Side-chain swaps in an antibody Fv against a DUF951 protein

The target was a DUF951 domain-containing protein from Chloroflexota.

Target sequence: MVLELALDDVVQLRKAHPCGGDTWRIVRLGADIGLRCQTCDHRVLMPRSRLERRIKRFVSRPPHLAGADRT

Starting Fv, with heavy (HC) and light (LC) chains each numbered sequentially: VH: QVQLVQSGAEVKKPGSSVKVSCKASGGIFRNSDTHWVRQAPGQGLEWMGGIDMKGGIADYNQRFKGRVTITADESTSTAYMELSSLRSEDTAVYYCARWVAGDSETTTSEYWGQGTLVTVSS VL: DIVMTQTPLSLSVTPGQPASISCRSSQSLDPFEDPTNVHWYLQKPGQSPQLLIYFVSNRDSGVPDRFSGSGSGTDFTLKISRVEAEDVGVYYCMQATYLPLTFGQGTKLEIK

Predicted structure:
Amino acid sequence: MVLELALDDVVQLRKAHPCGGDTWRIVRLGADIGLRCQTCDHRVLMPRSRLERRIKRFVSRPPHLAGADRT
Amino acid sequence: QVQLVQSGAEVKKPGSSVKVSCKASGGIFRNSDTHWVRQAPGQGLEWMGGIDMKGGIADYNQRFKGRVTITADESTSTAYMELSSLRSEDTAVYYCARWVAGDSETTTSEYWGQGTLVTVSS
Amino acid sequence: DIVMTQTPLSLSVTPGQPASISCRSSQSLDPFEDPTNVHWYLQKPGQSPQLLIYFVSNRDSGVPDRFSGSGSGTDFTLKISRVEAEDVGVYYCMQATYLPLTFGQGTKLEIK
């Protein structure tokens, strides 16, 4: 199964950020994925394959990007 | 063989702008980023910003306060960095680096341009 | 901004002897599981920087196995088991976990 990542997806990660938050918005794609913590607003870069293994679930996806449904 | 070739050295007056190009050739660059790093004479390395080559989303070091603009042209595999309102402190060698995603989180490819000297003097 | 502090800032080493360079971050760089997004670069005289070690401990292609990296949290180390003449240059650590990306001040390695 192919996991698609799209801008503005919100994901819950398996491990919380030191601020206590565990949900992140995807703000950049590329070799490293840019994430913004929904609790403290910090930006983090994570290698694409690492992020794919850390996602616990997708919390929300923009309607136009939900064409590759992951339900 | 991958090569990153940057545009040539420039001499600029204070208050002007400079735009440096960085063209990659000799490889396939799926899911890649270009980063810009500068080095003032006798100083260390300073990250200026980076861009997703395909999506065009850039991130910037806030210390430049909007003076830097990074753009990408994926069709020519070329990234650009423009620094405005130049000051003498901006005299430096400007490097580009391309990061290319591999199949594994521990696999990466990273390439550097030759550097572009920008001299800011009145 | 994350500050990466290198020690020492210069080394003078007899060929064949080991060298060790420390890099300490101003806060933990492990917000998630390993490996940490810390990398090491060498800039030889008159050259562009080149990647040596990525994600703490992985050698880049073509890097001799006398180079090794280790560390976690806030403390990271680059070791050269036997220094050779071609190892001369300035070594930088860099973190890529948090924006902006930040480098250490550099450690100049010279041959005695």
């Amino acid at each position: 199964m192919v996991l698609e990542l799209a801008l503005d997806d919100v994901v819950q990660l398996r491990k919380a950020h030191p601020c206590g938050g565990d949900t992140w918005r995807i703000v950049r794609l590329g070799a490293d994925i840019g994430l913004r913590c929904q609790t403290c607003d910090h930006r983090v870069l994570m290698p694409r394959s690492r992020l794919e293994r850390r996602i616990k679930r997708f919390v929300s996806r923009p309607p136009h990007l939900a064409g590759a449904d992951r339900t | 063989q991958v090569q990153l070739v940057q545009s040539g050295a420039e001499v600029k007056k204070p208050g002007s702008s400079v735009k440096v190009s960085c063209k990659a050739s000799g490889g396939i660059f799926r899911n890649s980023d270009t980063h810009w790093v500068r080095q003032a004479p006798g100083q260390g390395l300073e990250w200026m910003g980076g861009i997703d080559m395909k999506g065009g989303i850039a991130d910037y070091n806030q210390r430049f306060k909007g003076r830097v603009t990074i753009t990408a042209d994926e069709s020519t595999s070329t990234a650009y960095m423009e620094l405005s309102s130049l000051r003498s402190e901006d005299t430096a060698v400007y490097y580009c680096a391309r990061w290319v995603a591999g199949d594994s989180e521990t696999t990466t490819s990273e390439y550097w341009g030759q550097g572009t000297l920008v001299t800011v003097s009145s | 901004d994350i500050v990466m502090t290198q020690t020492p800032l210069s080394l003078s080493v007899t060929p064949g002897q080991p060298a060790s360079i420390s890099c300490r971050s101003s806060q933990s760089l492990d917000p998630f599981e390993d490996p940490t997004n810390v990398h090491w670069y060498l800039q030889k005289p008159g050259q562009s920087p080149q990647l040596l070690i990525y994600f703490v401990s992985n050698r880049d292609s073509g890097v001799p196995d006398r180079f090794s990296g280790s560390g976690s949290g806030t403390d990271f180390t680059l070791k050269i088991s036997r220094v050779e003449a071609e190892d001369v240059g300035v070594y930088y650590c860099m973190q890529a976990t948090y924006l902006p990306l930040t480098f250490g001040q550099g450690t100049k390695l010279e041959i005695k």

All structures and binding outcomes described here were computed, not measured.

The first variant carried HC N31Y, in CDR-H1. The starting Fv could not be placed reliably on the target, so the asparagine had no assignable contacts. The prediction was that the swap might render the binder more potent. The tyrosine lay against target R48, suggesting that a broad aromatic face suited this helical arginine. This variant became the incumbent, the best design so far and the base for further swaps.

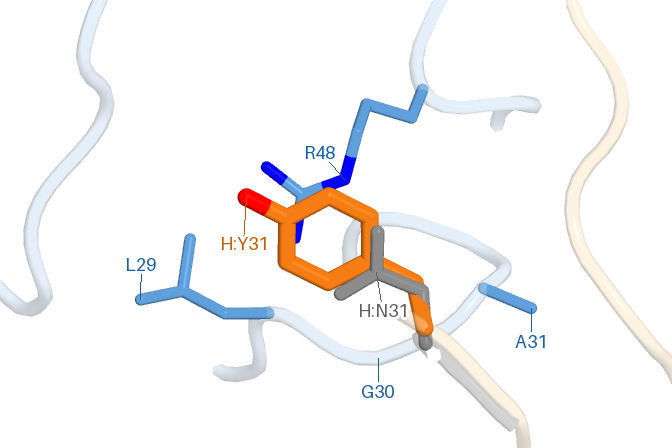
HC N31Y near target L29, G30, A31 and R48, with the old side chain gray, the new one orange and target residues blue. Throughout, dashed lines are the polar contacts of just the one model drawn; a bond that most other predictions lack is treated as absent in the text.

LC F32H/E33D/T97L altered two loops. In CDR-L1, F32 had rested on target L13, W24 and M46, and E33 had formed a salt bridge with target K15; in CDR-L3, T97 had paired backbone to backbone with target L45. Engagement was predicted to be roughly preserved, and the incumbent stayed. The histidine met target K15 instead of the hydrophobic cluster, the aspartate lost the bridge, and several CDR-H3 contacts disappeared. The leucine kept the backbone bond and added packing on target V44, perhaps offsetting those losses.

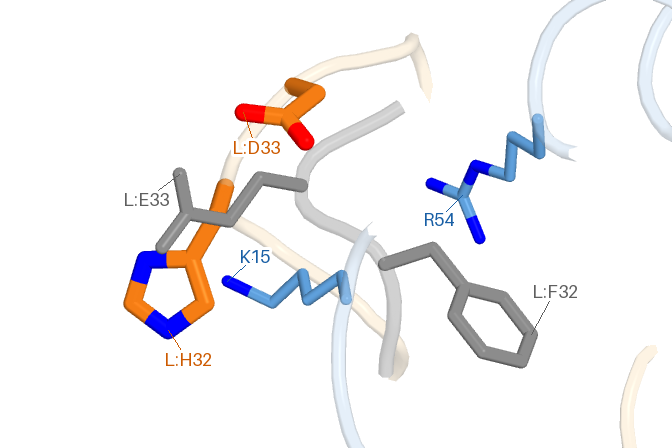
LC F32H/E33D near target K15 and R54, with the old binder laid onto the new pose.

HC D52E lengthened a CDR-H2 side chain that sat against target loop residues L29 and G30. The complex was expected to form less readily, and the swap was dropped. The glutamate hydrogen-bonded to the backbone of both residues, but HC I57 lost its packing on target R28, as did HC E105 on target R53. Accommodating the extra methylene may have cost more than the new bonds returned.

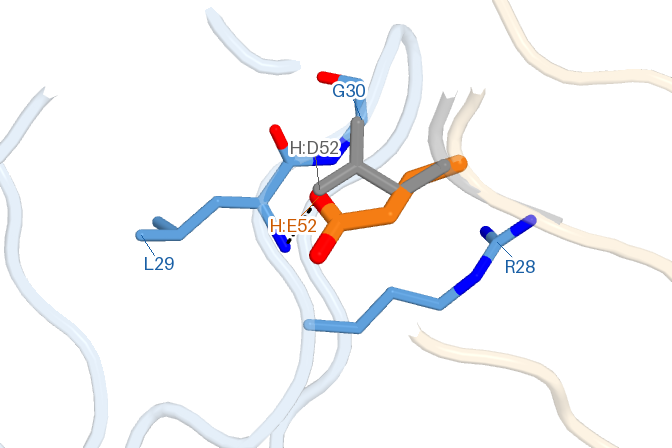
HC D52E beside target R28, L29 and G30.

HC I51L changed a CDR-H2 residue that only grazed target R28. Introducing it lowered the predicted affinity, so isoleucine was retained. The variant had no dependable pose, leaving no contacts to explain the result. Possibly the β-branched side chain helped support the loop.

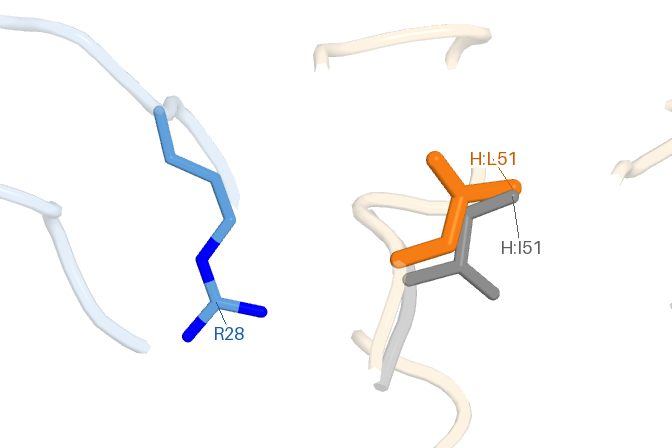
HC I51L near target R28.

LC P31I/E33G replaced a CDR-L1 proline that touched target P18 and the glutamate paired with target K15. The swaps were expected to strengthen the complex, and the variant became the incumbent. The isoleucine spanned target H17, P18 and V44, while LC F32 gained contact with target V44 and LC Y98 with target H42. Glycine gave up the salt bridge. Broader packing probably outweighed that loss, although neither swap was tested alone.

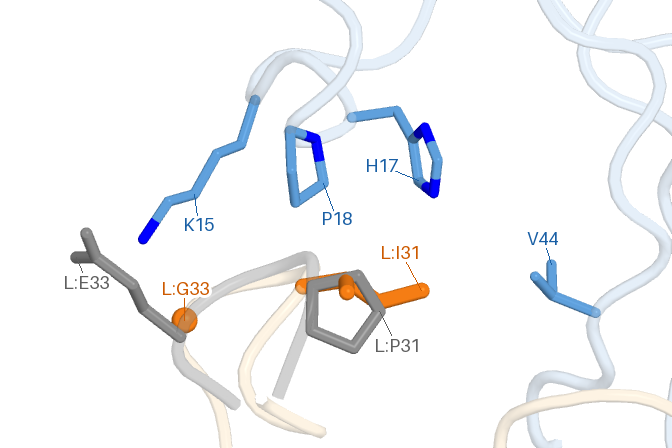
LC P31I/E33G with target K15, H17, P18 and V44.

HC A58D put a charge on a CDR-H2 position that had just brushed target R28. Modelling suggested that it might leave the binder far less potent than the incumbent, and it was discarded. The aspartate found no lasting partner on the target. HC D52 gained a hydrogen bond to the target L29 backbone, and LC F32 lost touch with target V44. These small shifts did not explain so large a decline.

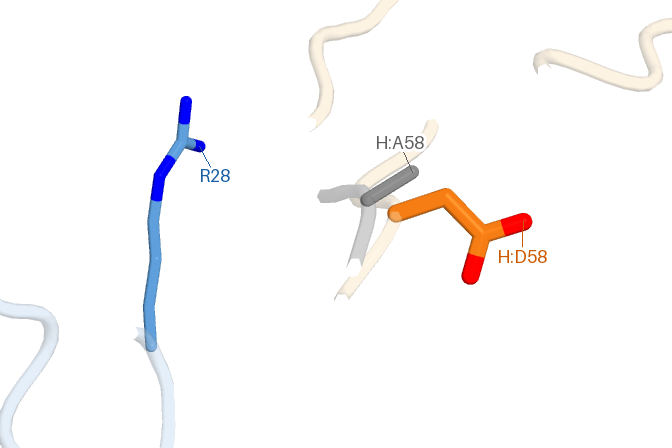
HC A58D near target R28.

The next variant combined HC Y31N/E105D with LC P35D. The tyrosine had leaned on target R48, the CDR-H3 glutamate had packed against target R50 and R53 while bridging to R53 and R54, and the proline backbone had hydrogen-bonded to target R50. Predicted engagement was impaired, so the incumbent stood. The asparagine hydrogen-bonded to target R48, and LC D35 formed salt bridges with target R50 and R54, but HC D105 kept only the bridge to R53. Given the first variant, removing the tyrosine plausibly contributed, though the three effects could not be separated.

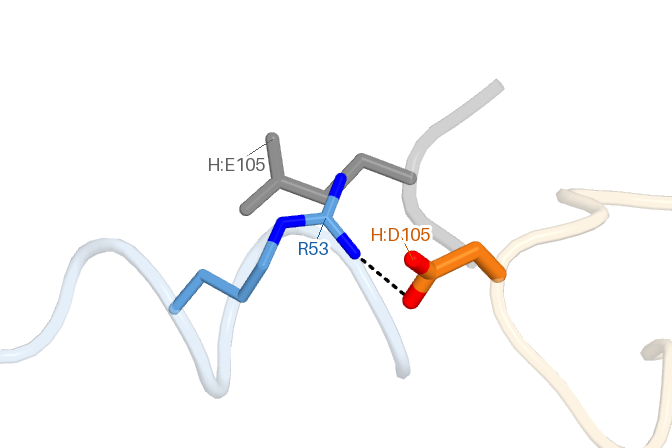
HC E105D beside target R53, with the old binder laid onto the new pose.

HC E110Q came together with LC D34G/N37T. HC E110, in CDR-H3, had made no persistent target contact. In CDR-L1, D34 had lain against target R50 and bridged to R54, while N37 had skimmed target L45 and P47. The complex was predicted to form more readily, and all three swaps entered the incumbent. The new side chains made little or no contact, but the LC F32 backbone gained a hydrogen bond to target R54, while HC W99 lost its packing on target D32. Glycine may have let CDR-L1 turn its backbone toward the arginine, although no single swap could be credited.

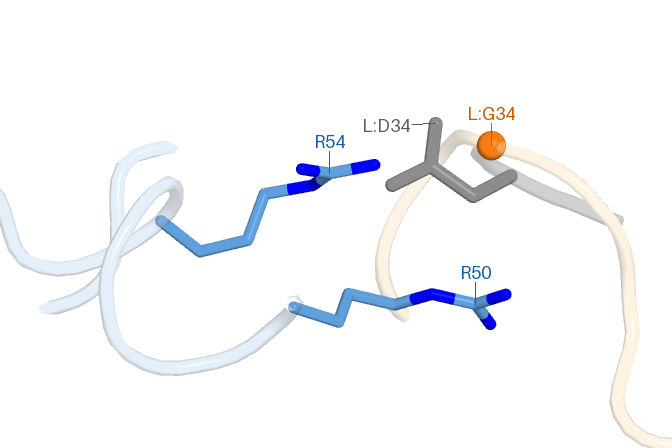
LC D34G near target R50 and R54.

HC S104T added a methyl group to a CDR-H3 residue whose backbone hydrogen-bonded to target S49. Introducing it kept the computed affinity about level, and the incumbent remained. Threonine made the same bond, presumably because a main-chain contact was indifferent to so modest a change.

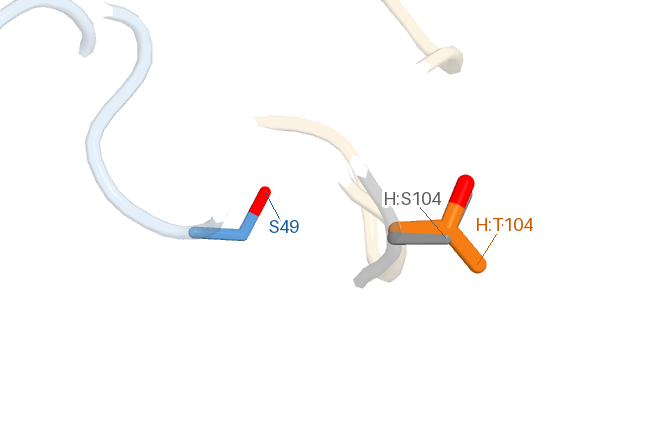
HC S104T beside target S49.

HC E105D with LC T97I revisited the glutamate that engaged target R50, R53 and R54 and the threonine paired with the target L45 backbone. The swaps were expected to leave the complex essentially unchanged and were not carried forward. This time the aspartate kept the packing and both salt bridges, adding backbone hydrogen bonds to target S49 and R50. The isoleucine retained the backbone pairing and reached target V44. Either acid apparently could serve the arginine-rich helix in this setting.

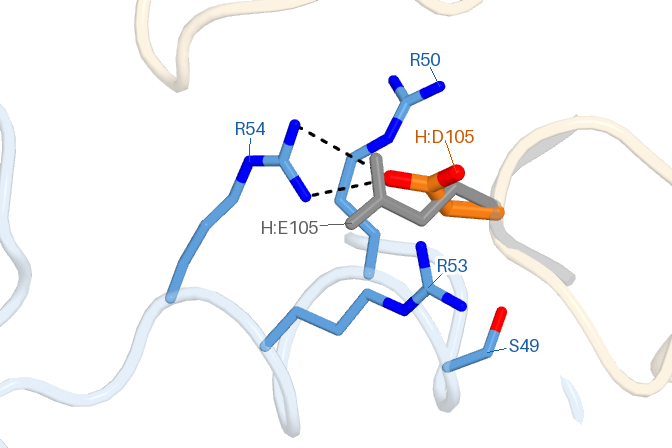
HC E105D with target S49, R50, R53 and R54.

LC T97S/Y98K changed that same threonine and its CDR-L3 neighbor, a tyrosine that hydrogen-bonded to target H17 and covered H42 and V44. By prediction, the pair might render the binder far less potent, and the incumbent was kept. Serine preserved the backbone bond, but lysine scarcely reached target R43. LC I31 came away from target H17 and P18, and LC L99 lost its backbone pairing with target R43. Loss of the ring was the likelier cause, perhaps aggravated by a positive charge near an arginine, though the swaps were not separated.

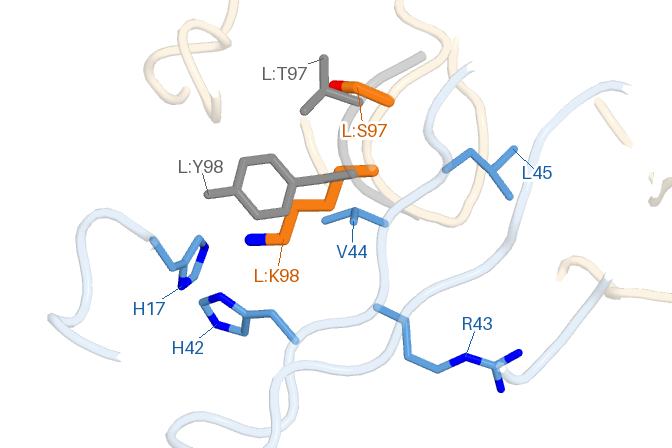
LC T97S/Y98K with target H17, H42, R43, V44 and L45.

HC Y31W/D52F/D103T touched all three heavy-chain CDRs. Y31 had rested on target R48, D52 had met target L29 and G30, and D103 had made glancing contact with target S49 and R53. Engagement was predicted to be severely impaired, and the variant was set aside. Tryptophan still met target R48 and reached T71, phenylalanine kept the loop contacts, and threonine had no stable partner. HC I57 lost its packing on target R28, as it had with HC D52E. That parallel hinted at limited room at HC position 52, without clearing the other swaps.

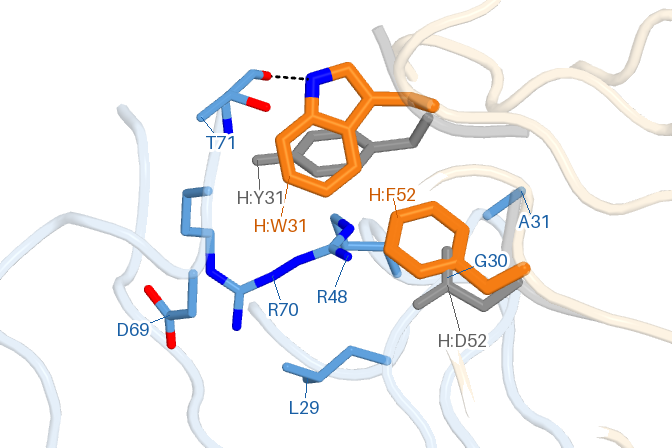
HC Y31W/D52F with target L29, G30, A31, R48, D69, R70 and T71.

HC I57T/T108S trimmed a CDR-H2 isoleucine lying on target L7 and R28 and a CDR-H3 threonine with no regular target contact. The complex was expected to form about as readily, so the incumbent held. HC T57 touched target R28 but no longer L7, the serine stayed unengaged, and HC E105 gained a salt bridge with target R50. The lost packing was probably either minor or compensated.

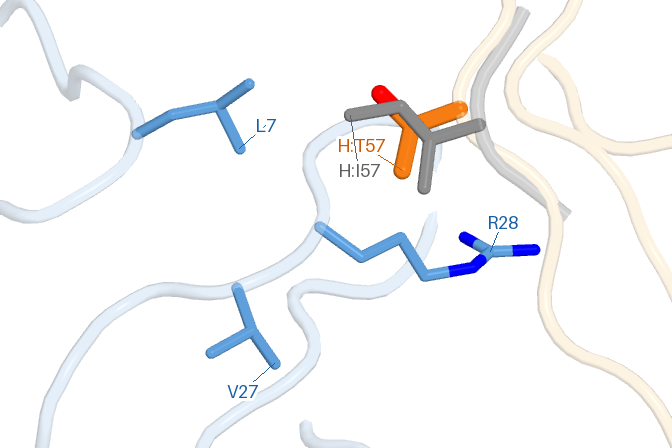
HC I57T beside target L7, V27 and R28.

LC I31E placed an acid where isoleucine had covered target H17, P18 and V44. Introducing it lowered the modelled affinity, and it was not kept. The glutamate only brushed target K15, H17 and P18, and LC Y98 lost its hydrogen bond to target H17, although HC E105 gained a bridge to target R50. The patch seemed to prefer a nonpolar partner, even with a lysine nearby.

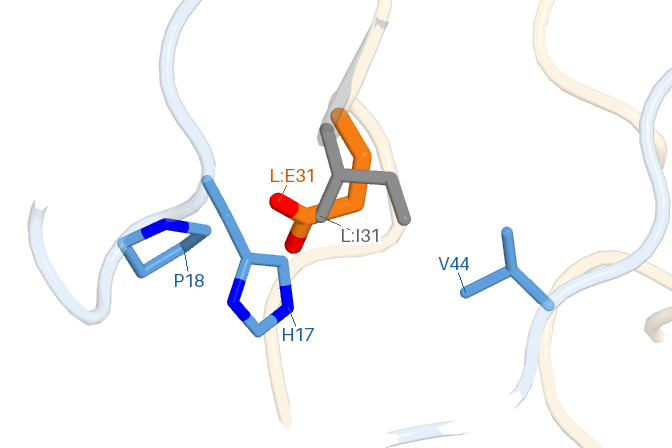
LC I31E beside target H17, P18 and V44.

HC K54Q removed a charge from a CDR-H2 position with no sustained target contact. It was expected to leave the strength of the complex about unchanged, and the incumbent stayed. Glutamine likewise found no partner, consistent with a position peripheral to the interface.

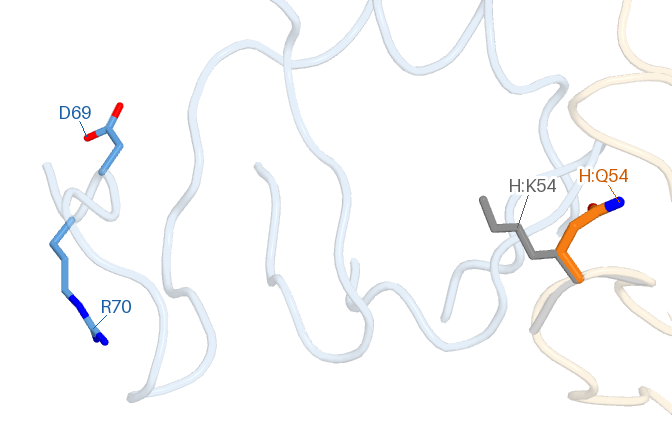
HC K54Q with target D69 and R70.

The best design overall carried HC N31Y/E110Q and LC P31I/E33G/D34G/N37T. Its predicted binding ranked far above that of the start, and its interface was modelled with moderate confidence.

Final sequence: VH: QVQLVQSGAEVKKPGSSVKVSCKASGGIFRYSDTHWVRQAPGQGLEWMGGIDMKGGIADYNQRFKGRVTITADESTSTAYMELSSLRSEDTAVYYCARWVAGDSETTTSQYWGQGTLVTVSS VL: DIVMTQTPLSLSVTPGQPASISCRSSQSLDIFGGPTTVHWYLQKPGQSPQLLIYFVSNRDSGVPDRFSGSGSGTDFTLKISRVEAEDVGVYYCMQATYLPLTFGQGTKLEIK

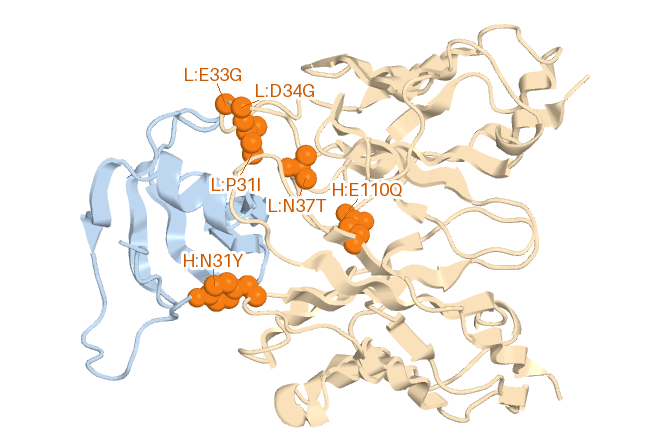
The whole final complex, with the target pale blue, the binder pale orange and side chains that differ from the start as orange spheres.

On the light chain, the predictions favored nonpolar and aromatic coverage: an aliphatic LC I31 on target H17, P18 and V44, and LC Y98 over target H42 and V44. LC F32 covered target L13, W24, V44 and M46, though histidine was tolerated there in one combination. LC T97 and L99 paired through their backbones with target L45 and R43, and the bond at LC position 97 survived every side chain tried. Glycines at LC positions 33 and 34 accompanied gains, with the loop backbone ultimately engaging target R54.

On the heavy chain, the favored arrangement set a tyrosine at position 31 against target R48, a compact D52 against target L29 and G30, and an acid at position 105 against target R53 and R54. HC D33 and D59 both bridged to target R28, and the latter also to R43, but neither was varied. The predictions argued against an acid at LC 31 or HC 58, leucine at HC 51, extra length at HC 52 and, probably, lysine at LC 98. Despite the target's many arginines, they generally favored keeping close packing over adding more charge.